The target was a PASTA domain-containing protein from Kutzneria sp., and the sequence used may be a single domain of it. Its binding site combined a helical stretch with neighboring loops and strands.

Target sequence: MPDLVGKTVWDADNAVPFGTRLLLVDGTGAHRKVVWPGSWQVCKQDPAAGTPLTSATAVTLTVVKLEEKC

The starting binder, a 123-residue nanobody: QVQLQESGGGLVQAGGSLRLSCAASGQTDNIIAMGWFRQAPGKEREFVALIMLGSGRTYYADSVQGRFTISRDNAETTVYLQMNSLKPEDTAVYYCAAEALVSPGSREVEYYWGQGTQVTVSS

In silico complex, binder last:
Amino acid sequence: MPDLVGKTVWDADNAVPFGTRLLLVDGTGAHRKVVWPGSWQVCKQDPAAGTPLTSATAVTLTVVKLEEKC
Amino acid sequence: QVQLQESGGGLVQAGGSLRLSCAASGQTDNIIAMGWFRQAPGKEREFVALIMLGSGRTYYADSVQGRFTISRDNAETTVYLQMNSLKPEDTAVYYCAAEALVSPGSREVEYYWGQGTQVTVSS
């Protein structure tokens, strides 16, 4: 599992292995739709960096907009 | 610069299907995502569907999940919206949109919009 914290959603999406399920969650709790991948950054990831990925592994990213603080 | 051209809109009866197309031209190398938004009269523009051009991952508004499918052409910067099981509330102008990096490696992005195509669903 790569270290995705601090990346944009676009960069994080490119770093995740092909075919891996990727789930995006608004880290502010406002339940906003995460639409544009260049406008959001990763605050938290699950699984943690270094975790082995299988075909069944789902990656969840907690994200905020670039102007927001984690 | 990027230009977006929508096509495929029209009048269809409820329960019917339409397929929208959006062709991107110009400096398409830096486009990272393309998608569809819609605006009904008297309402704000709302998100419909998006595809990430790197991975091909797709995302949908809850109101269209399971009925609409966004896809892309492998060889061209063209995206499609297959709209099935259409309802009168799907009536709107549908806009193609793109997010592009200002330059390779930049964190700055620009947004491009098409002129829109009318979809009318009659009961």
């Amino acid at each position: 599992m790569p270290d995705l914290v601090g990346k944009t959603v676009w960069d994080a999406d490119n770093a995740v292995p092909f075919g891996t399920r990727l789930l995006l969650v608004d880290g502010t709790g406002a339940h906003r739709k995460v639409v544009w991948p260049g406008s959001w950054q990763v605050c938290k990831q699950d699984p943690a960096a270094g975790t082995p990925l299988t075909s069944a592994t789902a990656v969840t990213l907690t994200v905020v907009k670039l102007e927001e603080k984690c | 610069q990027v230009q977006l051209q929508e096509s495929g809109g029209g009048l269809v009866q409820a329960g019917g299907s339409l397929r929208l197309s959006c062709a991107a031209s110009g400096q398409t190398d830096n486009i990272i995502a393309m998608g569809w938004f819609r605006q009904a009269p008297g309402k704000e523009r709302e998100f419909v569907a998006l595809i990430m051009l790197g991975s091909g991952r797709t995302y949908y508004a809850d109101s269209v999940q399971g009925r609409f499918t966004i896809s892309r052409d492998n060889a061209e910067t063209t995206v499609y919206l297959q709209m099935n099981s259409l309802k009168p509330e799907d009536t709107a102008v549908y806009y193609c949109a793109a997010e592009a990096l200002v330059s390779p490696g930049s964190r700055e992005v620009e947004y491009y919009w098409g002129q829109g195509t009318q979809v009318t669903v009659s009961s």

Residues are numbered sequentially along each chain, not by an antibody scheme. The site included target V9, W10 and D13 in the helix, L22 and L24 on a strand, and a loop spanning K33 to S39. All structures and binding outcomes here were computed, not measured. Each step made one mutation in the working design, meaning the best binder up to that point.

Step 1 changed E to W at position 99, in CDR3, and predicted binding deteriorated sharply from the starting design. The glutamate had rested against target W36 and G38 and made hydrogen bonds to S39 and the G38 backbone. The tryptophan variant could not be placed reliably on the target. A large ring cannot accept hydrogen bonds as a carboxylate does, which probably cost the binder its hold on this loop. E99 stayed.

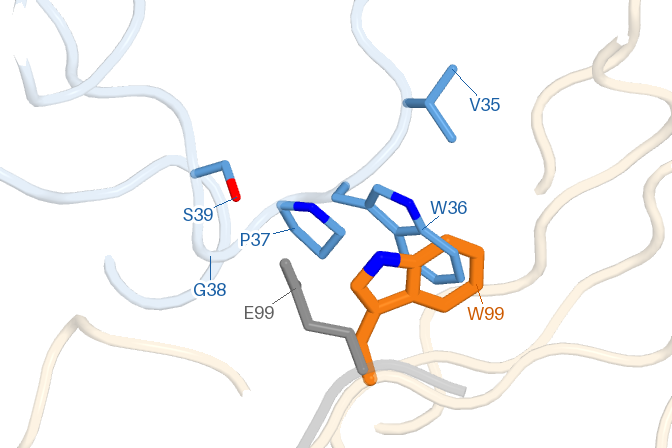
E to W at position 99, overlaid on the earlier pose near target W36, G38 and S39, with the old side chain gray, the new one orange and target residues blue. Throughout, dashed lines are the polar contacts of just the one model drawn; some don't hold up in repeat predictions, and the text doesn't count them.

In step 2, the variant with Y to H at position 111, in CDR3, was predicted to associate more readily than the working design. Histidine kept the tyrosine's contact with target W36 but gave up its hydrogen bond to S39. Elsewhere, binder I32 reached target P37, and binder R57 gained hydrogen bonds to the backbones of target D13 and P17. The smaller ring may have let the nanobody settle more closely. H111 was carried forward.

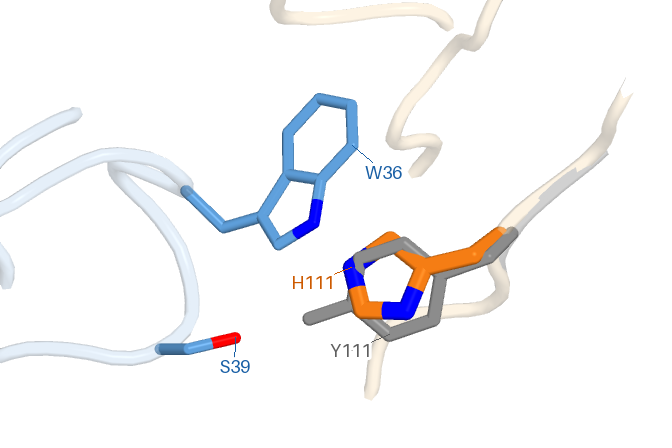
Y to H at position 111, beside target W36 and S39.

Compared with the new working design, the step 3 binder, carrying E to L at position 99, showed a large loss of predicted affinity. No dependable bound arrangement emerged. Leucine is near glutamate in size but cannot hydrogen-bond to target G38 or S39 through its side chain, suggesting that lost polarity was damaging even without added bulk. The mutation was dropped.

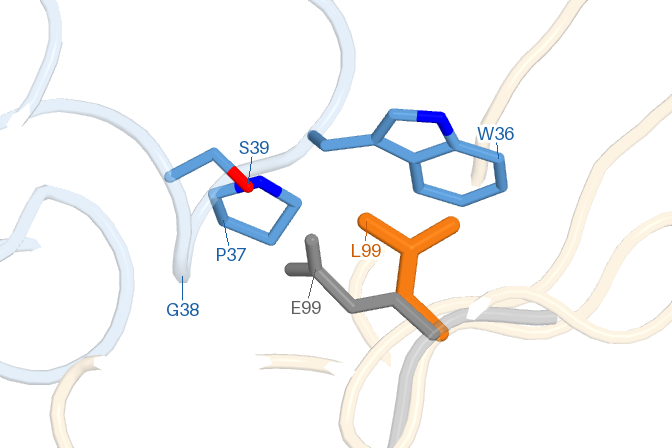
E to L at position 99, overlaid on the earlier pose with target W36 through S39.

The step 4 variant, R to T at position 107 in CDR3, was expected to bind worse. In the working design, the arginine made a hydrogen bond to the backbone of target G6, whereas threonine only grazed G38. It was probably too short to replace that bond, and R107 stayed.

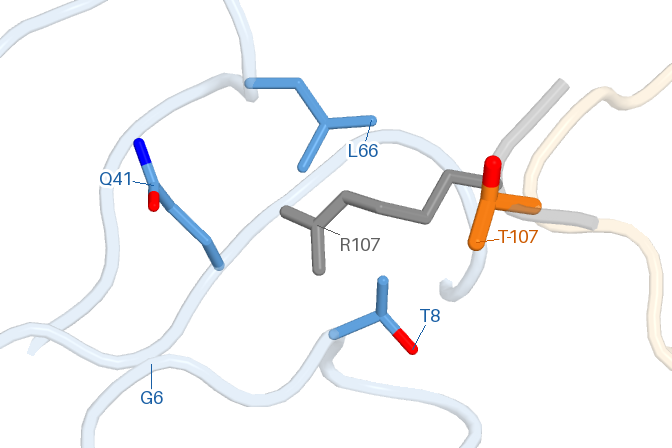
R to T at position 107, with target G6, T8, Q41 and L66.

With R to L at position 107 in step 5, modelled binding again got worse. Leucine lost the bond to target G6 and made only glancing contact with T8, G38 and L66. Such loose hydrophobic contact apparently did not make up for a long hydrogen-bond donor, so the working design stood.

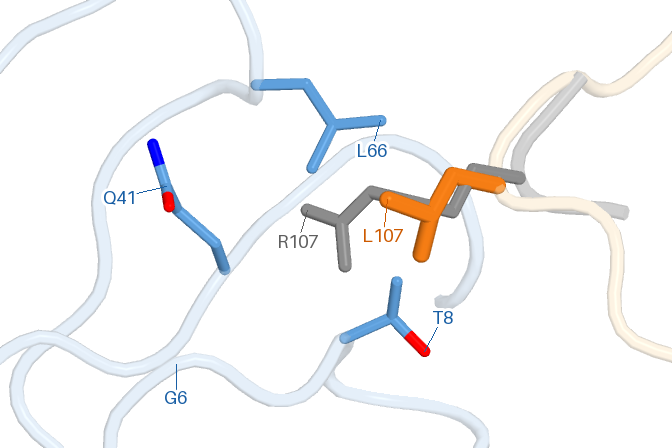
R to L at position 107, among target G6, T8, Q41 and L66.

Step 6 changed M to Y at position 52, in CDR2, and predicted binding improved. Methionine had lain against target D13 and P37, and tyrosine kept those contacts while also reaching V9. The broad ring plausibly filled the space between helix and loop better, enough to outweigh the loss of binder R57's bonds to the backbones of target D13 and P17. Y52 joined H111 in the working design.

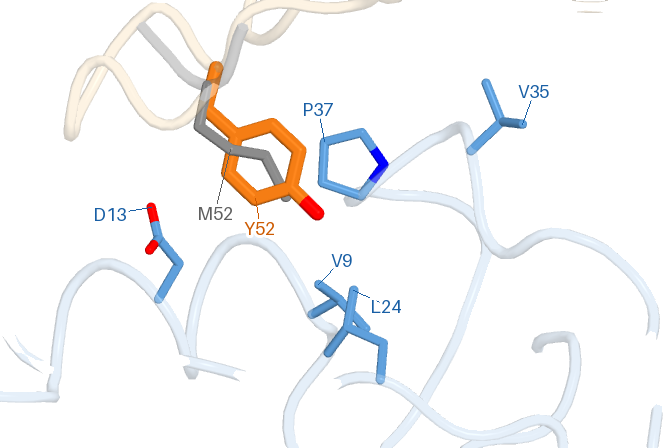
M to Y at position 52, with target V9, D13, V35 and P37.

In step 7, the variant with I to L at position 32, in CDR1, was computed to associate about as readily as the working design. Isoleucine had touched target W10 and P37, while leucine met only W10, and binder R107 lost its bond to target G6. Either aliphatic side chain seemed adequate against the tryptophan, though the contacts did not explain why the losses cost so little. I32 was kept.

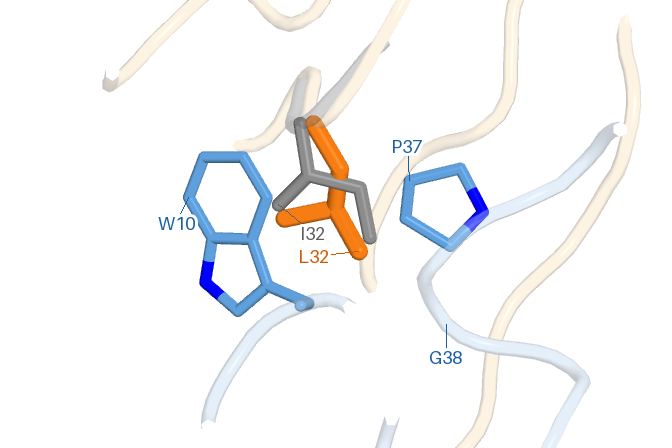
I to L at position 32, near target W10, P37 and G38.

Relative to the working design, the step 8 binder, carrying R to Q at position 107, lost predicted affinity. Glutamine brushed target T8 and D11 without bonding to G6. Binder Y52 gained a hydrogen bond to the target V35 backbone, but this did not compensate. Polarity alone seemed insufficient without arginine's reach or charge, and the mutation was discarded.

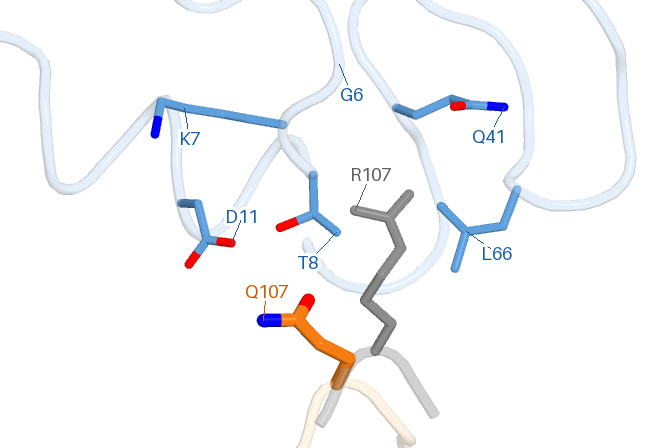
R to Q at position 107, with target G6, T8, D11 and Q41.

The step 9 variant, A to P at position 33 in CDR1, was expected to bind far worse. Alanine had nestled against target W36 and P37, and with proline the binder had no convincing placement. Proline's ring may have crowded that spot, or its constrained backbone and missing amide hydrogen may have distorted the binder locally. A33 stayed.

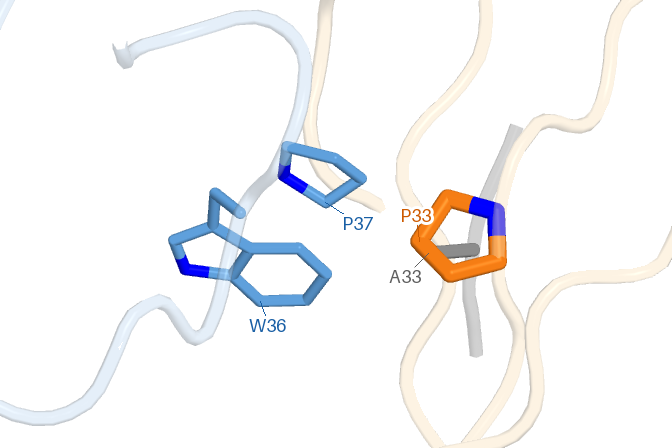
A to P at position 33, beside target W36 and P37.

With L to F at position 101, in CDR3, modelled binding in step 10 stayed about where it was. Leucine had scarcely reached target W10, while phenylalanine lay against it. Binder Y52 gained contact with target L24 and a hydrogen bond to the V35 backbone, and binder R57 bonded to the target D13 backbone. However, binder R107 lost its bond to target G6. Gains and losses may have cancelled, and L101 was retained.

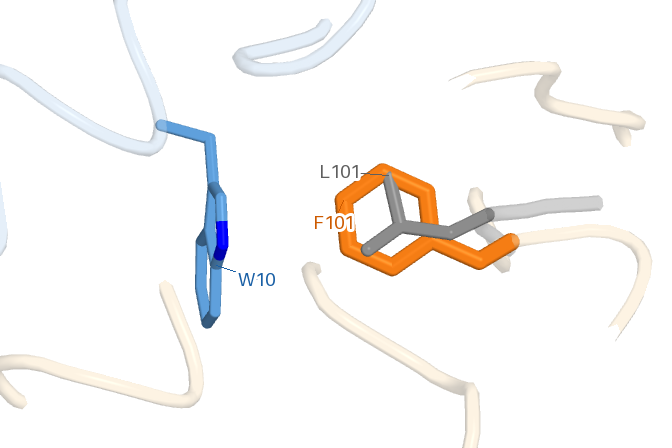
L to F at position 101, next to target W10.

Step 11 changed V to I at position 109, in CDR3, and predicted binding deteriorated. Both side chains sat against target G38, so the contacts did not explain the difference. Valine may already have filled the room beside the loop backbone, and it was kept.

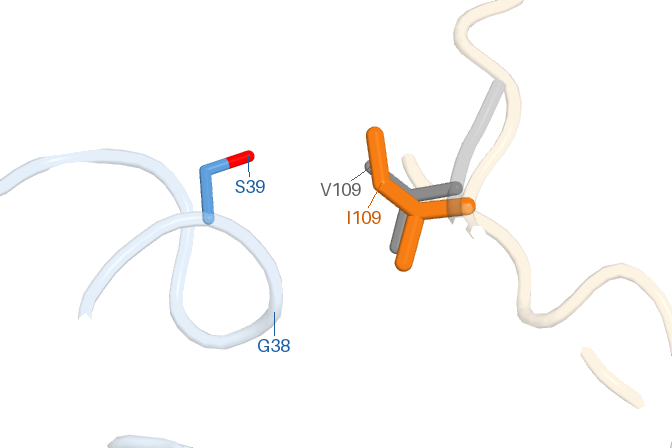
V to I at position 109, with target G38 and S39.

In step 12, the variant with I to H at position 32 was predicted to associate less readily than the working design. Histidine stayed against target W10 and even hydrogen-bonded to it, but the P37 contact and binder R107's bond to target G6 disappeared. Leucine had tolerated the same losses, so the likelier problem was a polar ring in a spot suited to an aliphatic side chain. I32 remained.

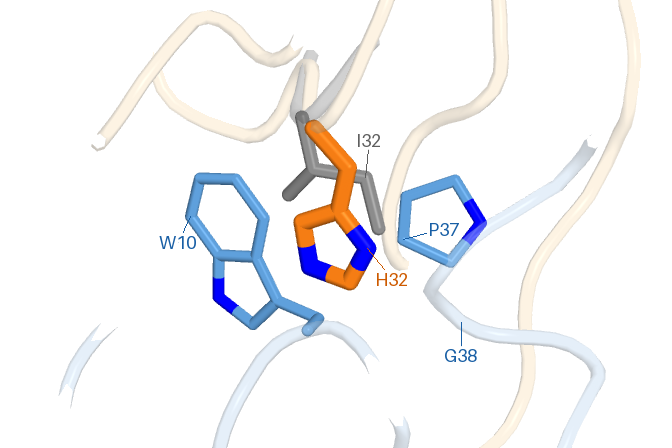
I to H at position 32, near target W10, P37 and G38.

Step 13 applied E to W at position 99 to the design now holding Y52 and H111, and this binder showed a large loss of computed affinity. As in step 1, there was no trustworthy pose without glutamate's bonds to target G38 and S39. The gains elsewhere apparently had not made those bonds dispensable, and the mutation was dropped.

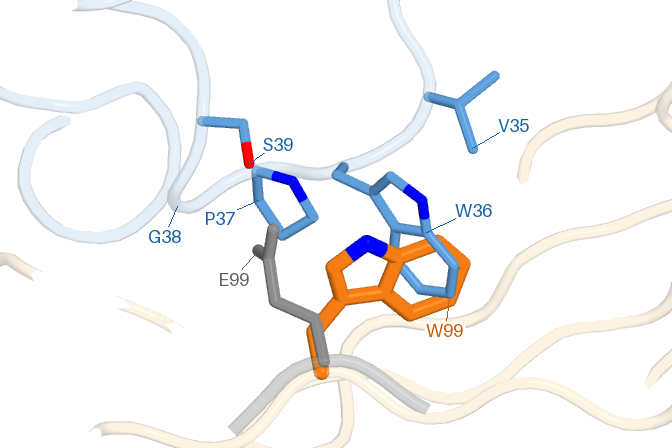
E to W at position 99, overlaid on the earlier pose with target V35 through S39.

The step 14 variant, R to Y at position 107, was expected to bind worse. Tyrosine traded the hydrogen bond to target G6 for packing against T8. Binder Y52 bonded to the target V35 backbone, and binder R57 bonded to the target D13 backbone and touched V16. These additions did not account for the decline, which again suggested that arginine's long, charged side chain mattered. R107 stayed.

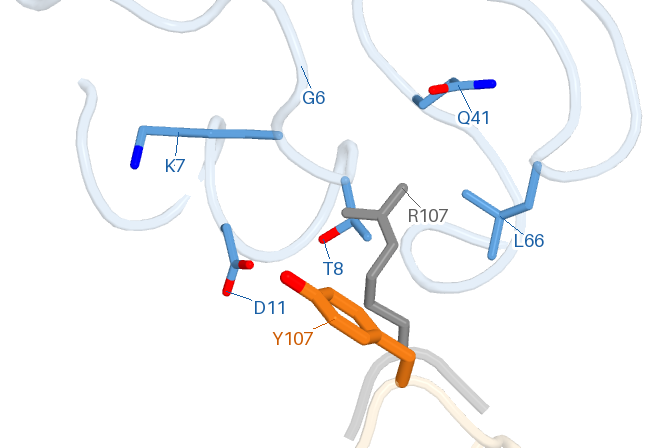
R to Y at position 107, with target G6, T8, D11 and Q41.

With E to F at position 99 in step 15, modelled binding got far worse, and the binder's placement was uncertain. Like tryptophan and leucine, phenylalanine offered no substitute for the carboxylate that had engaged target G38 and S39, which was the likely common cause. E99 was retained.

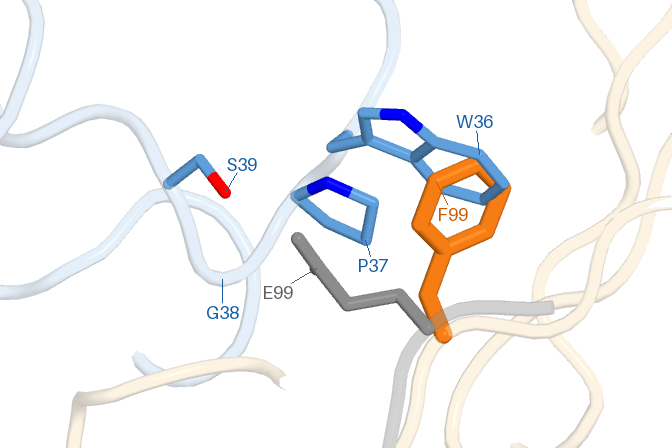
E to F at position 99, overlaid on the earlier pose with target W36 through S39.

Step 16 changed Y to G at position 59, in CDR2, and predicted binding improved over the working design. Tyrosine had leaned on target L24, whereas glycine made no lasting contact, and binder I32 also lost touch with target P37. The contacts did not explain the gain, although removing the ring may have eased the fit of CDR2. G59 was carried forward.

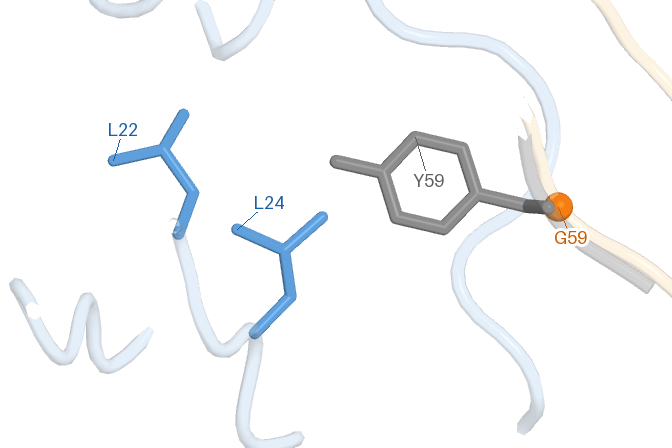
Y to G at position 59, beside target L22 and L24.

The best design overall combined Y to H at position 111, M to Y at position 52 and Y to G at position 59. It was predicted to bind far better than the starting nanobody, and its interface was modelled with confidence.

Final sequence: QVQLQESGGGLVQAGGSLRLSCAASGQTDNIIAMGWFRQAPGKEREFVALIYLGSGRTGYADSVQGRFTISRDNAETTVYLQMNSLKPEDTAVYYCAAEALVSPGSREVEHYWGQGTQVTVSS

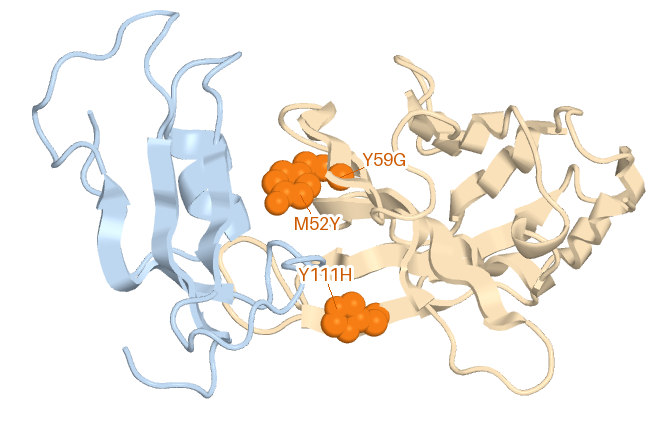
The whole final complex, with the target pale blue, the binder pale orange and the side chains that differ from the start as orange spheres.

The predictions favored a binder that enclosed target W36 and hydrogen-bonded to the adjoining loop. Binder A33, F37, L50, A97, E99 and H111 surrounded that tryptophan, while F47 and L50 covered target V35. Glutamate at binder position 99 supplied the bonds to target G38 and S39. Compact side chains were preferred around this loop, with histidine ahead of tyrosine at 111 and valine ahead of isoleucine at 109.

Toward the helix, the predictions favored tyrosine at binder position 52, spanning target V9, D13 and P37, and an aliphatic residue at 32 against target W10. Binder S55 and R57 held target D13 through a hydrogen bond and a salt bridge, though neither was varied. Arginine was preferred at 107, where it bonded to the target G6 backbone and, in the final design, Q41. Position 59 did better as glycine than as tyrosine. The changes most to avoid for predicted binding were hydrophobic or aromatic residues at 99 and proline at 33, followed by uncharged replacements at 107, histidine at 32 and extra bulk at 109.